# A nanobody against a FeoA-like domain

The surface covered by this nanobody (VHH) lay on a ferrous iron transporter FeoA-like domain-containing protein. It spanned a helix and the neighbouring loops and strands, mixing charged side chains with hydrophobic ones.

Target sequence: MKLEDMKCGDTATVVTVSGSGQLRKRVLDLGLTRGTEVKMIRIAPLGDPVEIELRGYRLTVRKTEASVIELENLVSASDRTESGEAAL

Starting nanobody: QLQLVESGGGLVQPGGSLRLSCEASGFISNILLTGWYRQAPGKQRELVAFITKGGYIPYADSVKGRFTISRDNAKNTVYLQMNSLRPEDTAIYYCAAEEIRGDGLIKYWGKGTPVTVSS

The predicted pose of the binder on its target:
Amino acid sequence: MKLEDMKCGDTATVVTVSGSGQLRKRVLDLGLTRGTEVKMIRIAPLGDPVEIELRGYRLTVRKTEASVIELENLVSASDRTESGEAAL
Amino acid sequence: QLQLVESGGGLVQPGGSLRLSCEASGFISNILLTGWYRQAPGKQRELVAFITKGGYIPYADSVKGRFTISRDNAKNTVYLQMNSLRPEDTAIYYCAAEEIRGDGLIKYWGKGTPVTVSS
């Protein structure tokens, strides 16, 4: 699955960045490297851009960038609420 | 192989200022981020501020408005300007950097520079 498939509140881990060239380089330069845990914070009304959280900071990702970021271990917000965190 | 050397720590009164420096040397290639962590006695190491290759500059909430991180690429040096220092800022400050290698990261740490804010 890819970062573009995440819903608000979901968490997942980066597996790899597909593609090549400048798009791949830009994505890695944003910090979206293998093993990075990401959380979807906000999706703009038209689905682009999106705001994610990683390493304690937030950044904005364009749809083209989100489409090449491959994820594993997706956890939806509803699956994580057992610890008392607010669902959203 | 990247080496990080911190300097600028010391003893300062509350309300005072210090500027920390972190000079990177050795084989410097694809660095994703460089920045500062701190660890007070008996506490966990916490993020203070860093600069990413993409231009994002996050700060811990406890230091926003008081600390400013900056970079001089010509000198491979990152600075932390610490203003309005409080006793709570007392800690060992560590420079850290993360190198992009393949699709992953390798982390490097400096040895730390102590900062004491007397109260």

All structures and binding effects described here were predicted by computer, and none was measured in a laboratory. Residues are numbered sequentially along each chain, without an antibody numbering scheme. Each mutant was made from, and compared with, the best design so far, called the parent sequence. All mutations were in the binder.

## The binder's three loops

The L32F/Y56D mutant was predicted to leave the binder far less able to bind. In the parent, CDR1 residue L32 rested against target D29 and G31, and CDR2 residue Y56 against target L59. The mutant could not be placed reliably. Either a bulky ring at 32 or a charge beside the target's leucine could have been responsible.

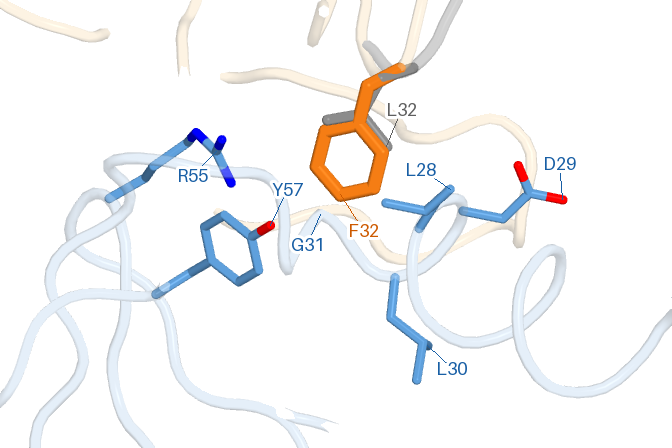
L32F near target D29 and G31, with the old side chain gray, the new one orange and target residues blue. The close-ups each come from a single predicted structure, whose polar contacts are dashed; a bond that most other predictions lack is treated as absent in the text.

L105W was a strongly affinity-reducing change in the model. Binder L105, in CDR3, had lain against target T33, and with tryptophan no dependable binding arrangement emerged. The large indole may not have fitted there.

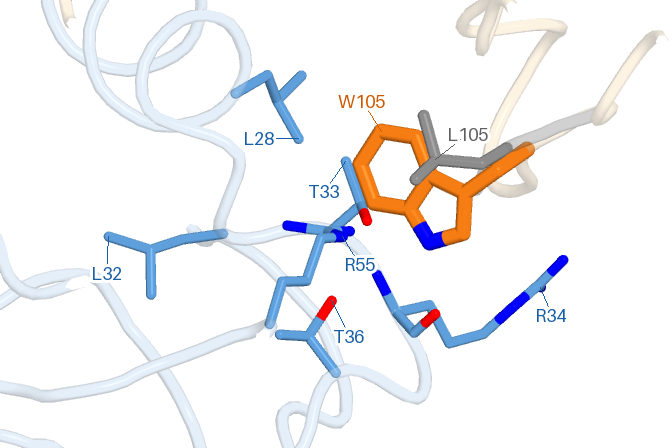
L105W beside target T33 and R34.

## CDR2 and the target helix

The predicted outcome of G54H was an improvement, and this mutant became the parent sequence. Glycine had only grazed target D29, whereas histidine hydrogen-bonded to its backbone, suggesting that a side chain here could reach unused surface. Binder N30 and I100 also gained contacts with D29, and P58 with target G56. Binder K53 lost its proximity to the like-charged target K25, and D103 lost a hydrogen bond to target T16.

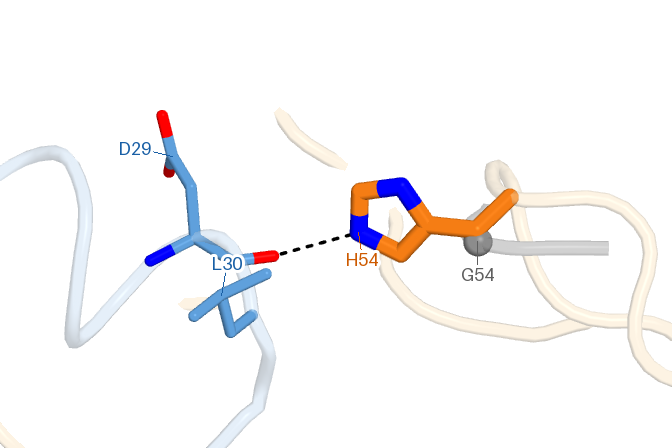
G54H beside target D29 and L30.

H54L/L105A behaved as an improved binder in the calculations, and both mutations were carried forward. Leucine traded the histidine's hydrogen bond for packing against target D29 and L30, while the small alanine scarcely reached target T33. Binder L32 gained packing with target D29 and L33 with target R55, although the new N30 and I100 interactions lapsed and K53 again approached target K25. Hydrophobic contact at 54 plausibly helped, but neither mutation was tested alone.

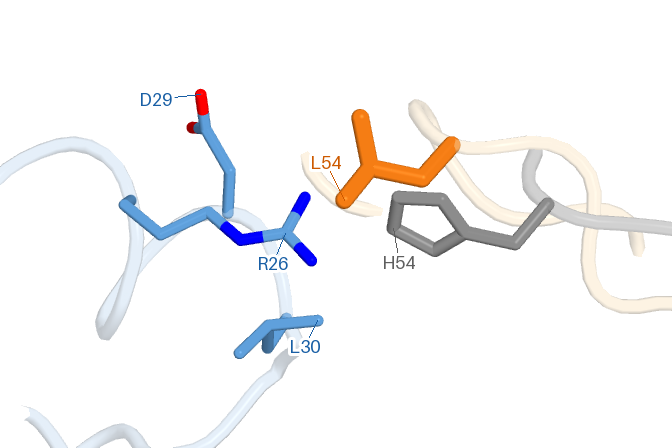
H54L beside target R26, D29 and L30.

## The patch around target R55 and Y57

N30S/F50H was expected to leave the binder less able to bind, and was set aside. Serine lost the faint contact of N30 with target D29. Binder F50 had lain against target R55 and Y57, but histidine only brushed R55. The smaller, more polar ring probably covered this patch less well.

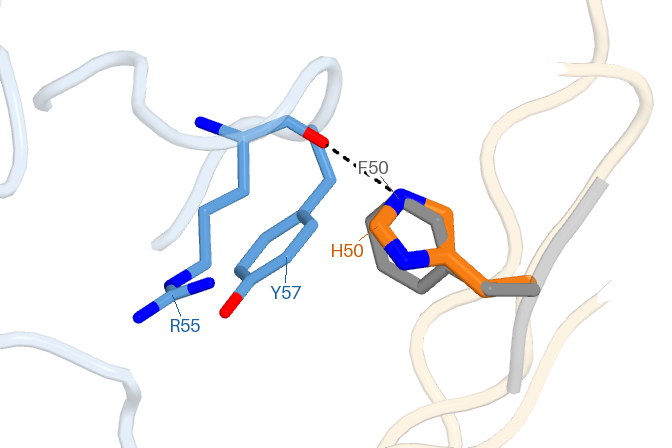
F50H beside target R55 and Y57.

L33I was computed to be a strongly affinity-reducing change. Both isomers packed against target R55, and the only contact lost was between binder P58 and target G56. Isoleucine branches closer to the backbone and may have shifted the loop, but the contacts did not explain so large an effect.

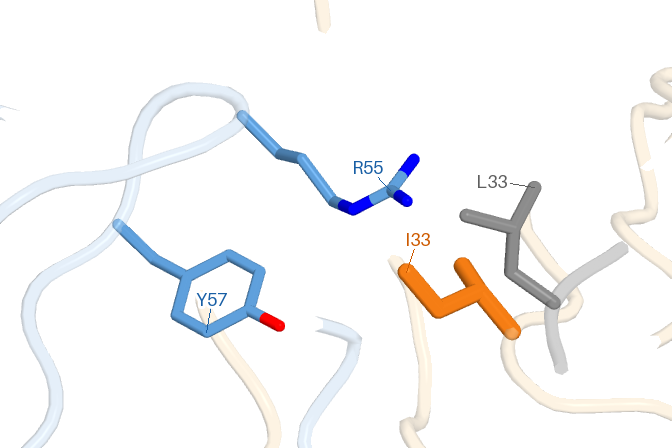
L33I beside target R55 and Y57.

## CDR3 at target R24 and R34

For G102Q/D103E, the predicted outcome was a large loss. In this parent, the backbone of G102 hydrogen-bonded to target R24. Binder D103 formed a salt bridge with R24, hydrogen-bonded to target T16, paired backbones with target R34, and packed against both T16 and R34. The mutant had no trustworthy placement, suggesting that this network could not accommodate one or both longer residues.

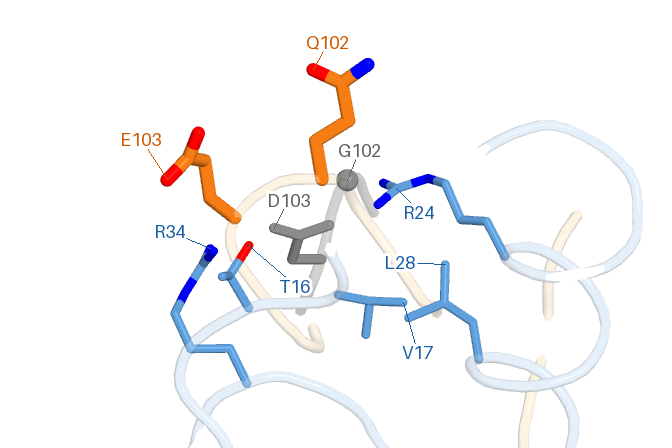
G102Q/D103E near target T16, R24 and R34.

G104E/A105L behaved as a compromised binder in the model and was not kept. Glutamate packed against target R34 and leucine against target T33, where the smaller residues had made only glancing contact. However, binder L33 lost its packing and E98 its salt bridge with target R55, and G102 lost its bond to target R24. The local gains apparently came at a greater cost elsewhere.

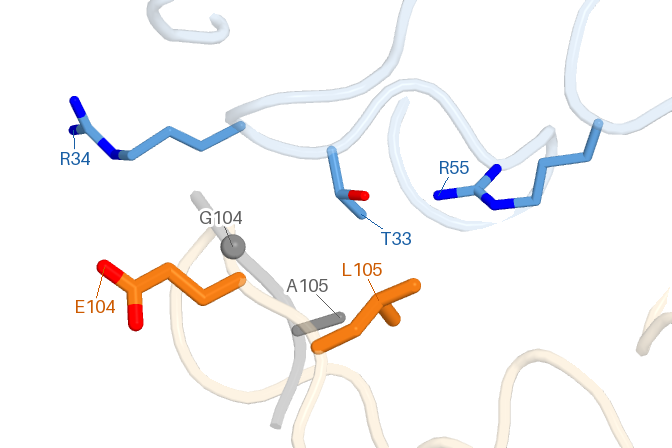
G104E/A105L near target T33, R34 and R55.

G102L/D103E was predicted to leave the binder much less able to engage the target. The network at these positions dwindled to light touches on target R24, and binder L33 and P58 lost their packing with target R55 and G56, respectively. Glutamate keeps aspartate's charge, so its extra length, or the loss of glycine's flexibility, was the likelier cause.

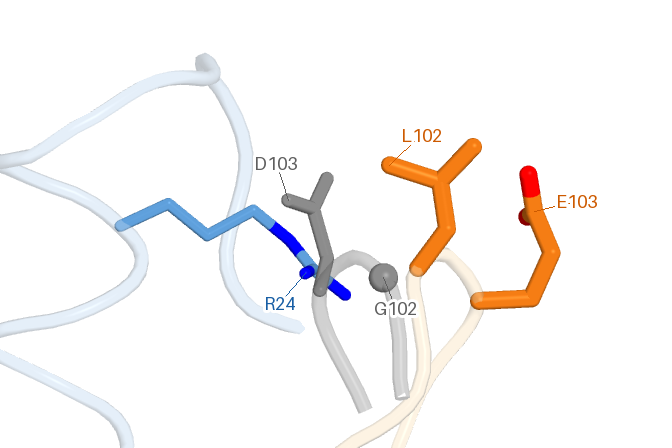
G102L/D103E beside target R24.

## The target loops at G31, R34 and G56

L32F/G104E sharply reduced the modelled affinity. Glutamate formed a salt bridge with target R34, while phenylalanine kept the leucine's contact with target G31 but exchanged D29 for R55. The binder's L33, P58 and G102 lost their respective contacts with target R55, G56 and R24. The ring may have displaced its neighbour L33.

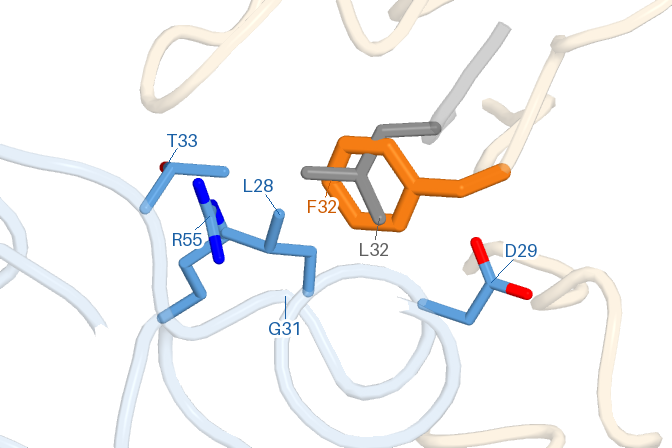
L32F near target D29, G31 and R55.

The computed outcome of L32I was a large loss. Isoleucine still packed against target D29 but no longer against G31, and binder T52 and P58 lost their hold on target Y57 and G56, respectively. Since the isomers match in size and are similarly hydrophobic, leucine's shape appeared to matter.

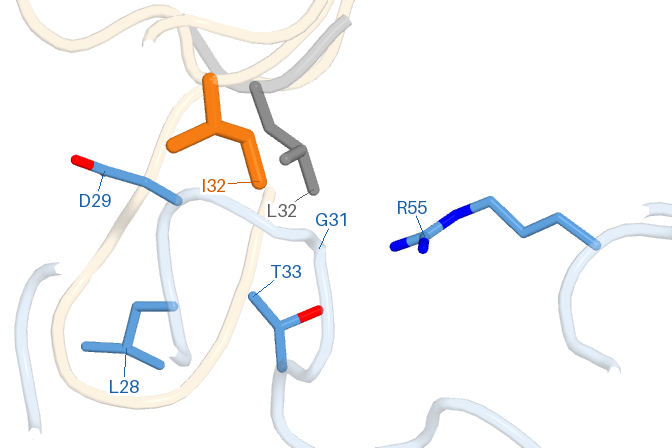
L32I near target D29 and G31.

P58N/G104E behaved as an improved binder in the predictions and became the parent sequence. Proline had rested on target G56 and Y57. Asparagine kept the G56 contact and hydrogen-bonded to the backbone of target R55, while E104 added packing and a salt bridge with target R34. G104E had also appeared in two poorer mutants, so its company evidently mattered. Here no contacts were lost elsewhere, though the credit could not be divided.

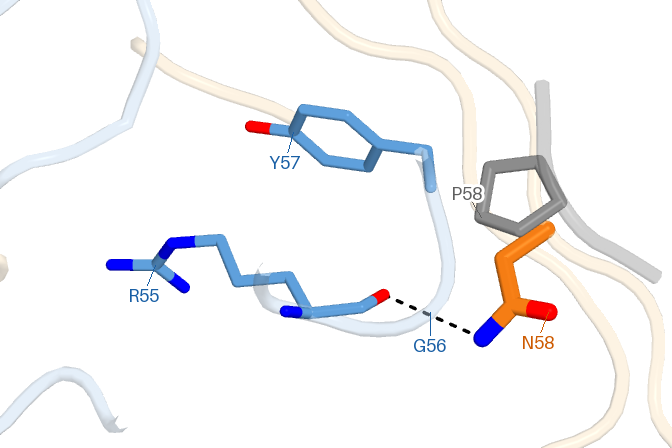
P58N beside target R55, G56 and Y57.

## Around target L28 and D29

L32K/E98R was expected to leave the binder far less able to bind. Lysine replaced the leucine seated on target D29 and G31, and arginine reversed the charge that had paired with target R55. No reliable complex emerged, so repulsion from R55 and lost packing both remained possible causes.

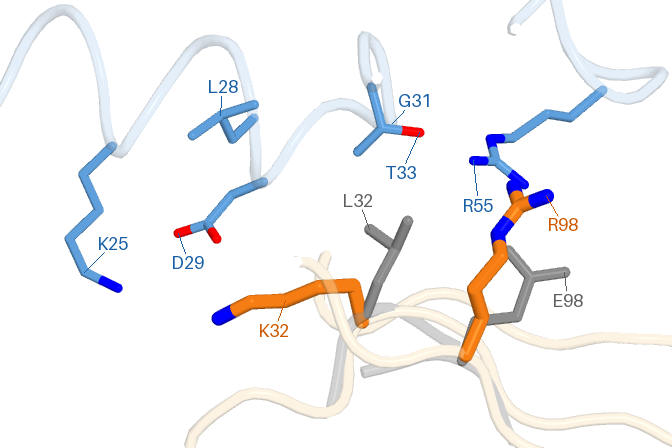
L32K/E98R near target D29, G31 and R55.

In the modelled complex, L32F/K53R was a strongly affinity-reducing change. Phenylalanine again met target G31 and R55, leaving D29. Arginine kept the lysine's salt bridge with D29 but not its packing, and stayed near the positive target K25. Binder L54 also lost D29, and G102 its bond to target R24. Uncovering D29 may have driven the loss.

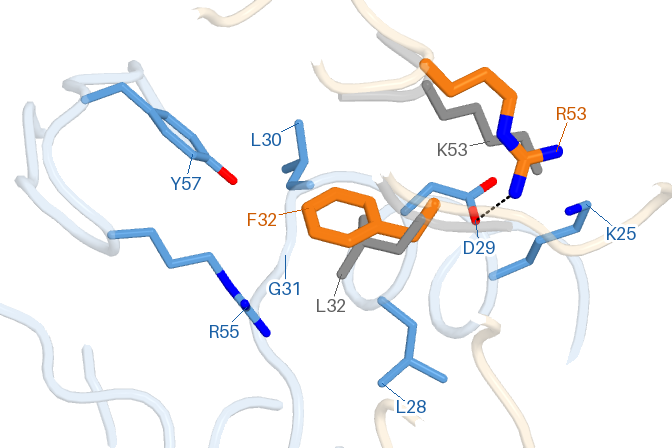
L32F/K53R near target K25, D29, G31 and R55.

The outcome of L32I/I100F for predicted binding was a large loss. Isoleucine at 32 only skimmed target L28, D29, G31 and T33, while phenylalanine at 100 preserved the packing against target L28. L32I had been damaging alone, so little could be inferred about I100F.

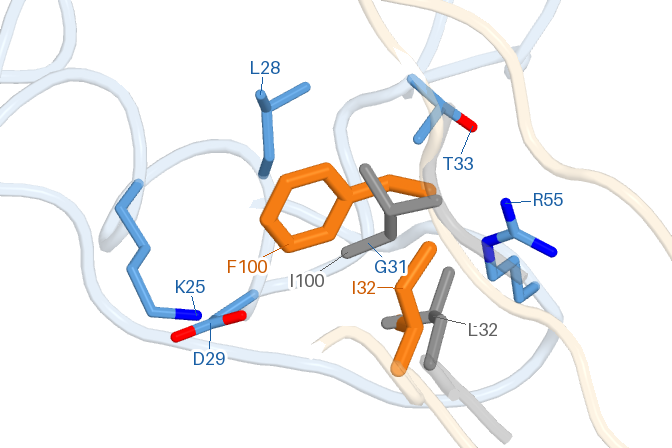
L32I/I100F near target L28, D29 and G31.

K53R/I100T behaved as a compromised binder in the calculations. Arginine again kept the salt bridge but lost packing with target D29. The smaller, polar threonine hardly reached target L28 and T33, and binder G102 lost its bond to target R24. Poorer cover of the hydrophobic L28 plausibly contributed.

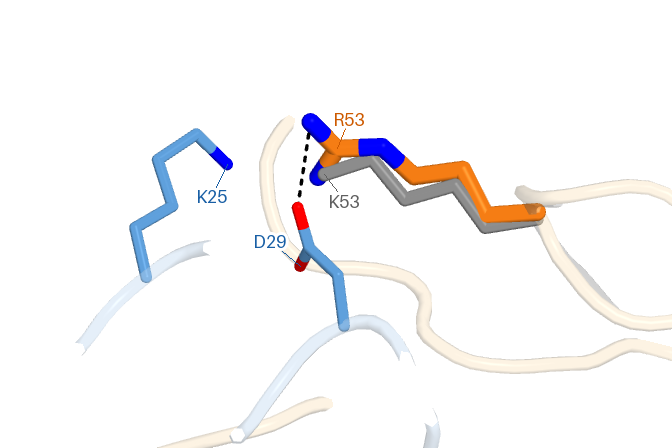
K53R beside target K25 and D29.

## The whole interface

The best design carried G54L/P58N/G104E/L105A relative to the start. It was predicted to bind far better than the starting nanobody, with a confidently modelled interface.

Final nanobody: QLQLVESGGGLVQPGGSLRLSCEASGFISNILLTGWYRQAPGKQRELVAFITKLGYINYADSVKGRFTISRDNAKNTVYLQMNSLRPEDTAIYYCAAEEIRGDEAIKYWGKGTPVTVSS

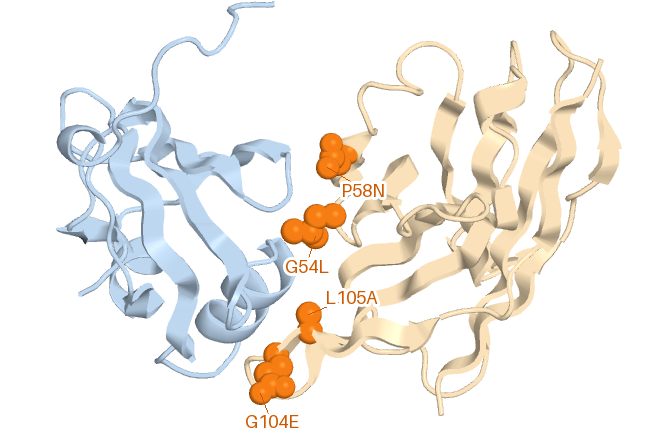
The final complex, with the target pale blue, the binder pale orange and the side chains that differ from the start as orange spheres.

Around the target helix, the predictions favored close aliphatic packing: binder L32 on target D29 and G31, L54 on target D29 and L30, and I100 on target L28, with binder K53 supplying a salt bridge to D29. Across target R55 to L59, they favored the binder's L33, aromatic F50 and Y56, T52, and a hydrogen-bonding asparagine at 58.

The target's arginines were best met by acidic CDR3 residues: E98 for R55, D103 for R24 and R34, and E104 for R34, alongside glycine at binder position 102 and a small residue at 105.

The clearest things to avoid in the binder, each tested alone, were isoleucine at 32 or 33 and tryptophan at 105. Paired mutations also argued against a ring or charge at 32, a positive charge at 98, and longer residues at 102 and 103. Throughout, the predictions favored added contacts that left the main anchors in place.